# Substitutions in a minibinder against a Flavobacterium NlpE domain protein

The target is an NlpE N-terminal domain-containing protein from Flavobacterium, possibly represented here by a single domain. Its site spans strands and loops, with aromatic side chains alongside charged ones.

Target sequence: MKKIILFLLLSVSLYAQEQVFNVQRYCIDEQPFRQGECNVAGNEYSFVFLDTQKHTVVFFLTATKMKYKIVESGVFAPDRNYTFYILENEKGQVTMRINKQHTKIEFMYPNTHIYLTVGKSTKAVHYE

Starting binder, 68 residues: VSLLRPVDEDDEREVELDGKRYTVAVVEDEDTGRRYLVFRDEDGRVVNDFFNLVRRPTRRLRRILRRL

Backbone model:
């Protein structure tokens, strides 16, 4: 009994966890340096998966899946309420930032910004 | 008759919606090349009809996402 209970506690502690953010609304600004307002918005099912142990972000925006490696992260100096992540794939780099309340996620591509309102994250305890 | 093929088997993910667990995946219609977000329940059944997707992505959204 005691060994089984200890093993279960250790198993929970040792599992790599992926945070899953359910997107409630997305808001896309195709001209972030000129307008500063979204010109495409919606609420179709979308998700952000953040795994800081595997250094990956997977972003499902509707039926489009975008996979990234995390190459750098830290406190966002201009606004310490955000953590930034420098993401990279075969097309280049994008900056993602998440606020401390985990209610907002932003993806800043060179010519397109995507602003997400997200619900409370859930933890995935398994990898597929 | 269209066949739906998983785009990437290793990137299926589990999500929780309203207290229930689902697997989400992107699948591709082999005849048209169109991609769909598919939800499966714990029994492996496709349950997309129960989610009542509010709207399809617009042509403009698809165009934007191809450029990212």
């Amino acid at each position: 009994m005691k060994k089984i209970i200890l093993f279960l506690l250790l198993s929970v502690s040792l599992y790599a966890q992926e945070q899953v953010f359910n997107v409630q609304r997305y808001c896309i600004d195709e001209q972030p340096f000129r307008q500063g307002e979204c010109n495409v918005a919606g609420n179709e099912y979308s998700f952000v998966f953040l795994d800081t142990q595997k250094h990956t972000v997977v972003f499902f925006l509707t039926a489009t899946k975008m996979k990234y490696k995390i190459v750098e992260s830290g406190v966002f100096a201009p606004d310490r309420n955000y953590t930034f992540y420098i993401l990279e794939n075969e097309k280049g780099q994008v900056t993602m930032r998440i606020n401390k309340q985990h209610t907002k996620i932003e993806f800043m591509y060179p010519n397109t910004h995507i602003y997400l309102t997200v619900g409370k994250s859930t933890k995935a305890v398994h990898y597929e | 008759v269209s066949l739906l093929r998983p785009v990437d088997e290793d990137d299926e993910r589990e999500v929780e919606l309203d207290g229930k667990r689902y697997t989400v995946a992107v699948v591709e219609d082999e005849d048209t090349g169109r991609r769909y977000l598919v939800f499966r329940d714990e029994d492996g059944r496709v349950v997309n009809d129960f989610f009542n997707l509010v709207r399809r992505p617009t042509r403009r959204l698809r165009r934007i996402l191809r450029r990212l």

The binder's strands initially lie against target Y45, F47, F49 and F60. Its helix meets target I28, E30, V40 and L61, while an acidic loop pairs with target K65 and K67.

All structures and binding effects come from a structure prediction model and its assessment of the interface, not from measurement. Each candidate is made from, and compared with, the baseline: the best design so far.

## V to A at position 15

Q: What happens when this strand valine shrinks?

A: The candidate is predicted to bind more weakly. Binder V15 rests against target F47 and F49, and alanine probably covers those rings less well. The new complex cannot be placed reliably, so that explanation is tentative.

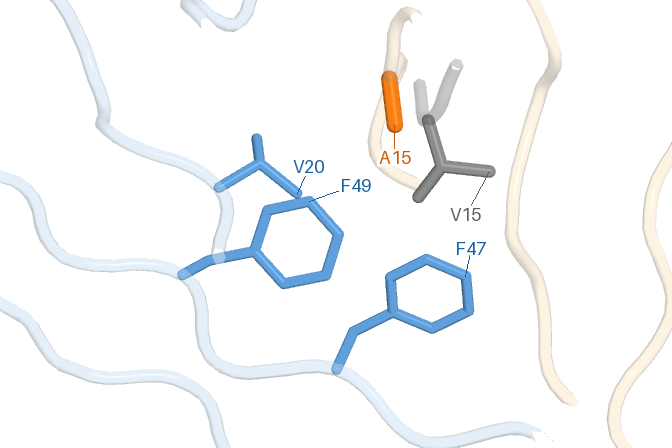
V to A at position 15, with the old side chain gray, the new one orange, and target V20, F47 and F49 blue. In every panel, a dashed line is a polar contact in that particular model; a bond that most other predictions lack is treated as absent in the text.

## F to V at position 39

Q: How does a small branched side chain compare with a ring?

A: It comes out behind in the prediction. Binder F39, on a strand, contacts target Y45 and F47. Lost aromatic packing is a plausible cause, although the candidate's pose is uncertain.

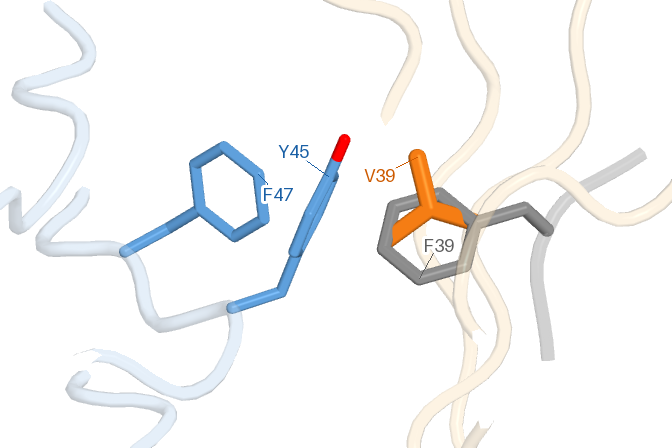
F to V at position 39, beside target Y45 and F47.

## V to Y at position 15 and I to Y at position 64

Q: What do tyrosines in the strand and helix do?

A: Together they are expected to reduce affinity greatly. In the baseline, V15 meets target F47 and F49, and I64 meets target I28, E30 and V40. Either ring might crowd its site, but no dependable structure emerges and neither substitution is isolated.

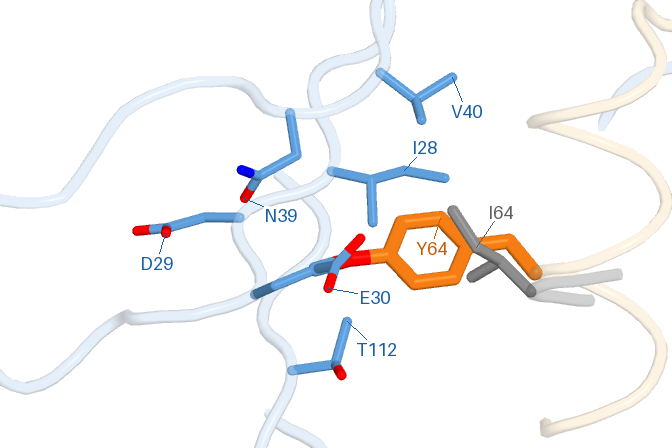
I to Y at position 64, among target I28, E30, V40 and T112.

## L to E at position 37

Q: What follows from putting a charge on this strand?

A: The substitution is predicted to weaken binding sharply. Binder L37 lies against target Y45 and F60. Burying a carboxylate there would probably be costly, though the new contacts cannot be trusted.

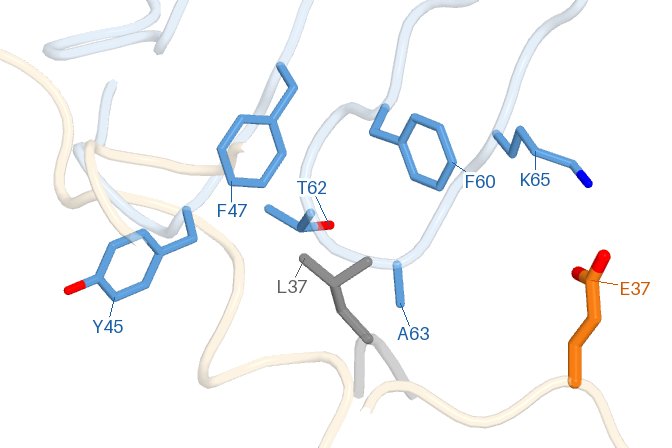
L to E at position 37, overlaid on the earlier pose near target Y45, F47 and F60.

## V to K at position 54

Q: How does lysine fare in this loop?

A: The candidate is predicted to bind more tightly and becomes the baseline. Binder V54 only grazes target N43, and K54 has no stable partner. Elsewhere, binder L37 gains contact with target T62. Lysine may suit an exposed position better, but its own contacts do not explain the gain.

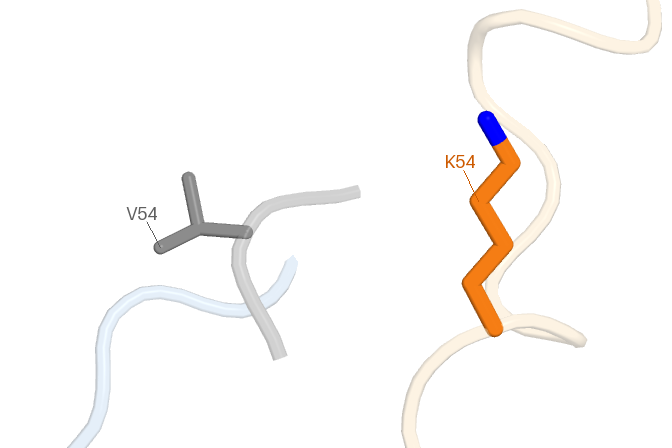
V to K at position 54, with the old binder overlaid on the new pose.

## R to Y at position 13

Q: What comes of exchanging a loop charge for an aromatic ring?

A: This is expected to enhance affinity, and Y13 is carried forward. Arginine forms a salt bridge with target E18 and touches F49, V58 and F60. Tyrosine gives up the bridge, keeps that packing and adds target K65, suggesting that a ring suits this largely hydrophobic patch. Binder D8 also settles against target K65, while binder D11 loses its bridge to it.

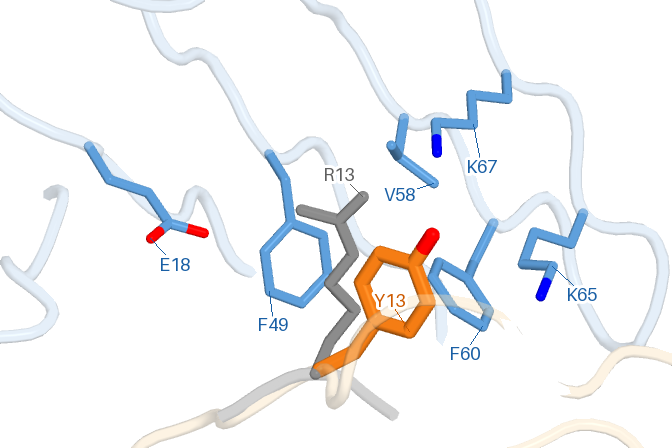
R to Y at position 13, with target E18, F49, V58, F60 and K65.

## L to A at position 65

Q: What does trimming this helix leucine do?

A: Predicted binding is about unchanged, so the baseline stays. Leucine touches target L61 and T64, whereas alanine reaches only T64. The binder's own L61 now contacts target L61, which may compensate.

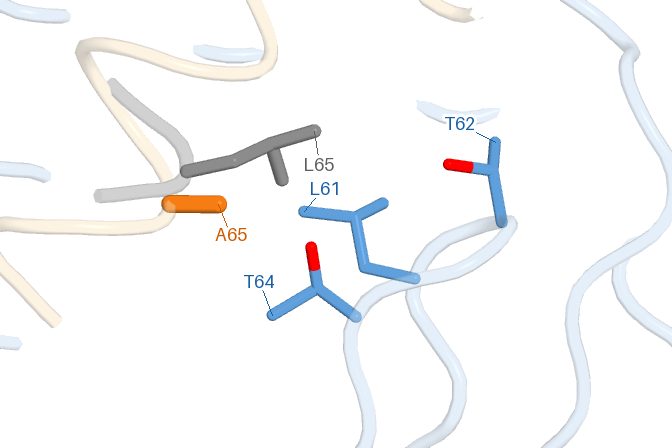
L to A at position 65, near target L61, T62 and T64.

## R to N at position 55

Q: How does a shorter, neutral loop residue compare?

A: It is roughly level by the score and is not kept. Binder R55 hydrogen-bonds to target N43 and leans on E44, while asparagine merely brushes target Y45. Binder F51 and L53 leave that tyrosine as F50 and the K54 backbone engage it, perhaps balancing the losses.

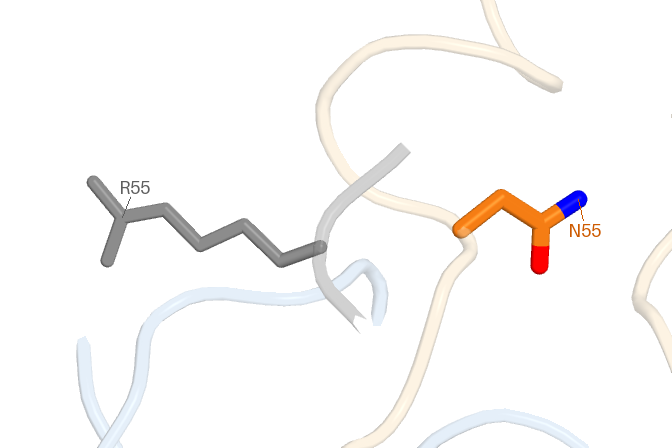
R to N at position 55, with the old binder superimposed on the new pose.

## R to K at position 55

Q: What if the replacement keeps the positive charge?

A: The prediction is essentially a tie, and arginine stays. Lysine loses the hydrogen bond to target N43 but forms a salt bridge with E44, apparently an even trade.

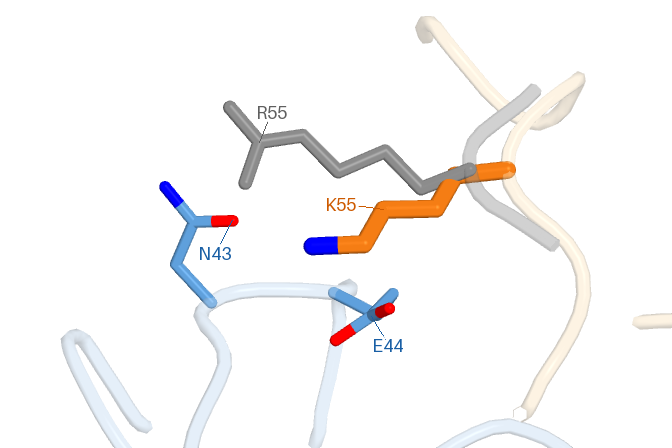
R to K at position 55, beside target N43 and E44.

## L to F at position 65

Q: What does a larger side chain do at this helix position?

A: The candidate is inferior by the score. Phenylalanine retains contact with target L61 and T64, but binder L37 loses target A63 and binder R55 slips off target E44. Since alanine is tolerated, added bulk may be disturbing the surrounding fit.

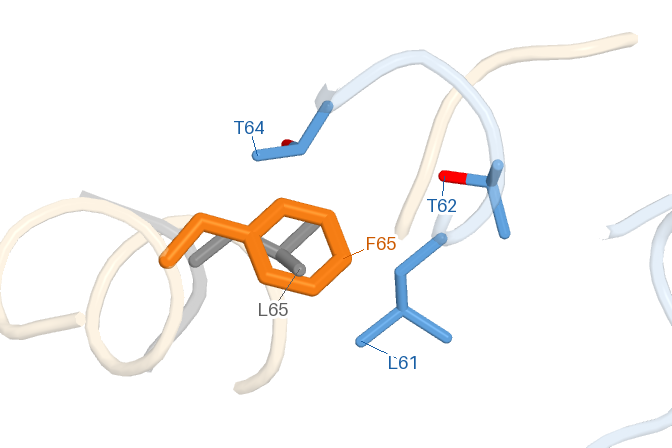
L to F at position 65, near target L61, T62 and T64.

## L to I at position 17 and L to Y at position 37

Q: What follows from replacing both strand leucines?

A: The pair is predicted to bind much more weakly. Binder I17 still meets target Y45. Binder Y37 keeps target Y45, F60, T62 and A63, adding hydrogen bonds to the T62 and A63 backbone. Binder D8 loses its packing with target K65, but these contacts hardly explain so large a drop.

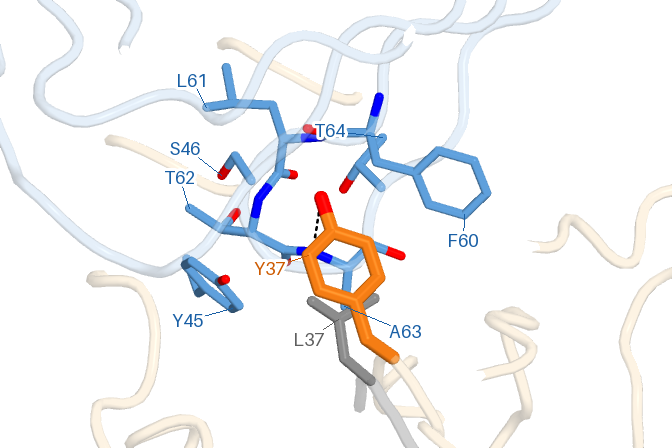
L to Y at position 37, among target Y45, F60, T62 and A63.

## Y to I at position 13

Q: How does a branched hydrophobic residue compare with this loop tyrosine?

A: It comes out far behind in the prediction, with no trustworthy pose. Binder Y13 spans target F49, V58, F60 and K65. Tyrosine and arginine both offer reach and a flat end group, which may matter more here than hydrophobicity alone.

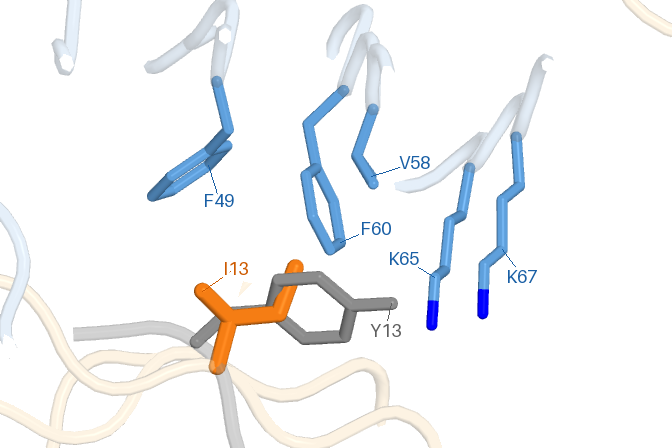
Y to I at position 13, with target F49, V58, F60 and K65.

## V to W at position 24 and L to M at position 37

Q: What do longer side chains on these strands do?

A: They are expected to reduce affinity substantially. Binder V24 skims target F47, F49 and F60, and tryptophan engages them fully. However, M37 loses target Y45 and F60, keeping T62 and A63, and binder D8 parts from target K65. The bulky ring may displace its neighbors, but either substitution could be responsible.

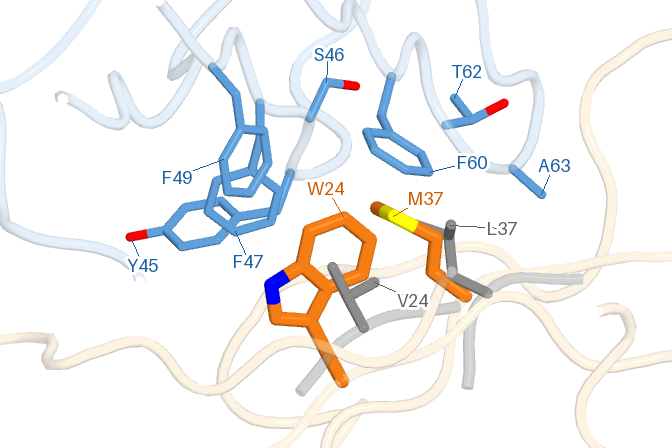
V to W at position 24 and L to M at position 37, against target Y45, F47, F49 and F60.

## V to A at position 15 and K to R at position 20

Q: How does this alanine fare alongside an exchange of basic strand residues?

A: The candidate is far inferior by the score. Binder A15 keeps target F47 but loses F49, and neither residue at position 20 holds a lasting target contact. The earlier result for alanine alone suggests it contributes.

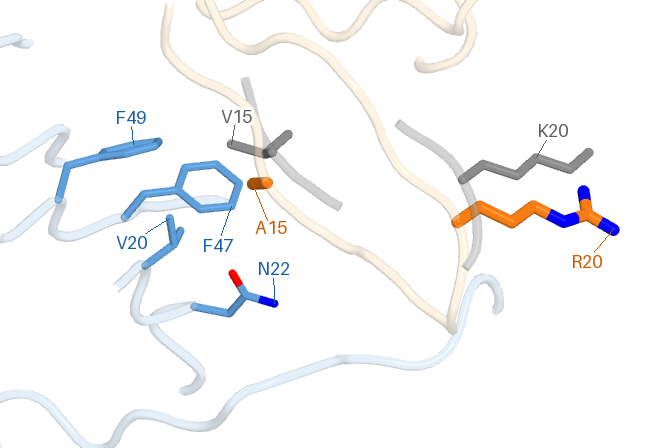
V to A at position 15 and K to R at position 20, with target V20, N22, F47 and F49.

## F to Y at position 51

Q: What does adding a hydroxyl to this loop ring do?

A: Expected affinity hardly moves, and the baseline stands. Binder F51 touches target Y45, whereas Y51 has no consistent partner and binder L53 also lets go. These loop contacts appear dispensable.

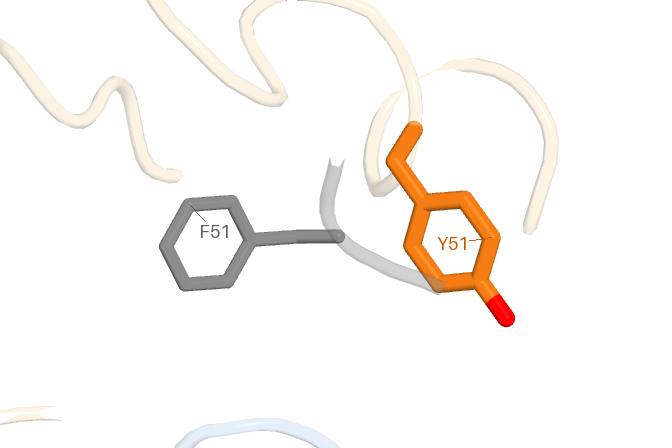
F to Y at position 51, with the old binder placed on the new pose.

## V to F at position 15 and E to T at position 16

Q: What happens when these strand neighbors change together?

A: They are predicted to weaken binding greatly. Binder F15 keeps target F47 but exchanges F49 for V20. The backbone hydrogen bond at binder position 16 moves from target N22 to T122, and binder L17 loses target Y45. The strand may shift, though neither substitution can be singled out.

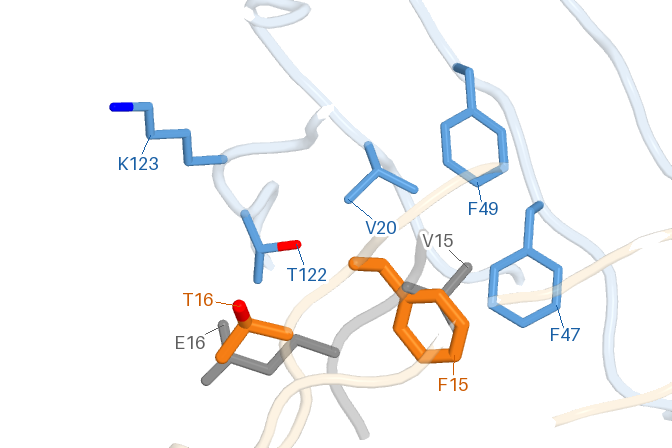
V to F at position 15 and E to T at position 16, near target V20, F47, F49 and T122.

## R to H at position 55

Q: How does histidine fare in this loop?

A: It finishes about even in the prediction and is not adopted. Arginine's contacts with target N43 and E44 disappear, and histidine forms no steady replacement. As with asparagine and lysine, this suggests the position contributes little.

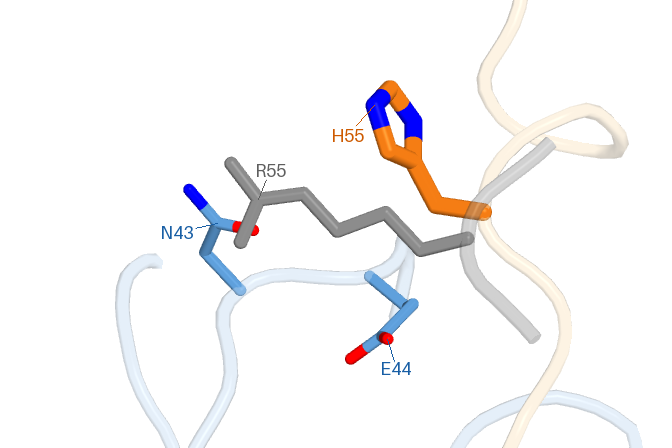
R to H at position 55, beside target N43 and E44.

## E to P at position 14 and F to L at position 50

Q: What do a strand proline and a loop leucine do together?

A: They are predicted to strengthen binding, and both enter the baseline. Binder E14 only brushes target V20, F49 and H126, while proline nestles against A124, V125 and H126. Position 50 has no persistent target contact before or after. Proline may add packing and restrain the backbone, but its share of the gain is not isolated.

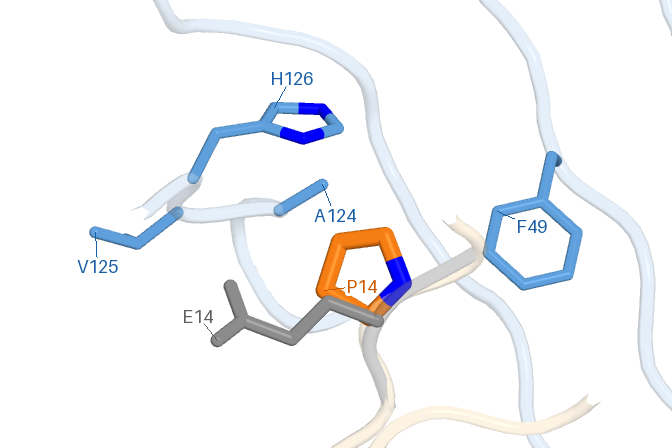
E to P at position 14, with target F49, A124, V125 and H126.

## V to A at position 15, beside P14

Q: What does alanine do with proline as its neighbor?

A: The candidate is predicted to bind far more weakly and is dropped. Binder A15 keeps target F49 but loses F47. Binder E16 loses its backbone hydrogen bond to target N22, and binder L17 leaves target Y45. Valine appears to help seat the whole strand.

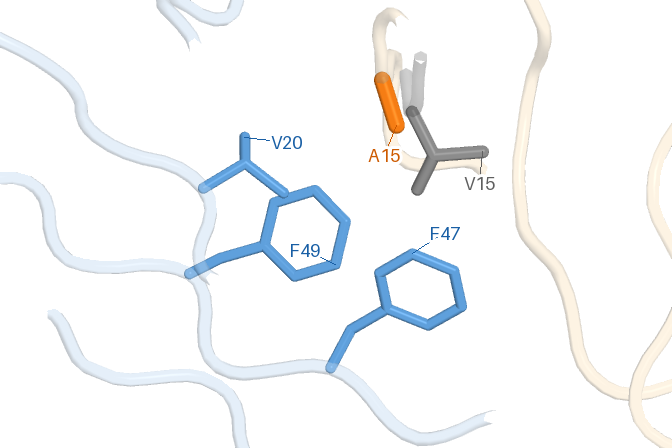
V to A at position 15, near target V20, F47 and F49.

## The resulting design

The best design carries R to Y at position 13, E to P at position 14, F to L at position 50 and V to K at position 54. It comes out far ahead of the start in the prediction, with a confidently modelled interface.

Final sequence: VSLLRPVDEDDEYPVELDGKRYTVAVVEDEDTGRRYLVFRDEDGRVVNDLFNLKRRPTRRLRRILRRL

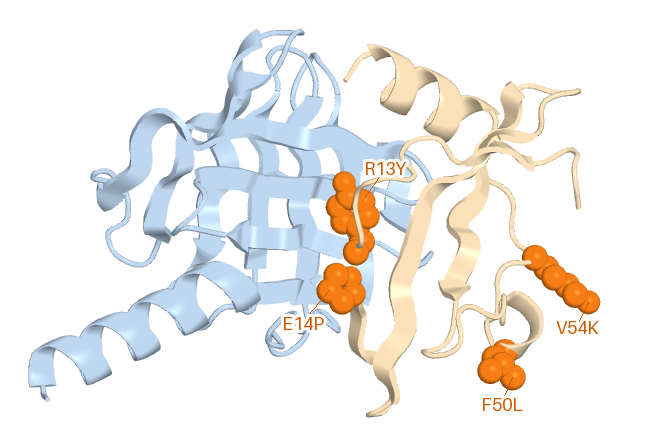
The final complex, with the target pale blue, the binder pale orange and the substituted side chains as orange spheres.

## What this target wants from a binder

The predictions favor closely fitted hydrophobic side chains over target Y45, F47, F49 and F60. On the binder, that means tyrosine at position 13, a compact valine at 15, leucine at 37 and phenylalanine at 39. They also favor lysine at 54 and, as a pair, proline at 14 with leucine at 50.

Around this core, the modelled interface retains salt bridges from binder D8 and D11 to target lysines, and from binder R67 to target E30, though none of these binder positions is substituted. Binder positions 51 and 55 tolerate the replacements tried, and 65 accepts alanine but fares worse with phenylalanine.

The predictions argue against shrinking binder positions 13, 15 or 39, or placing an acidic residue at 37. Larger aromatics at 15, 24, 37 and 64 also call for caution, although that evidence comes only from paired substitutions.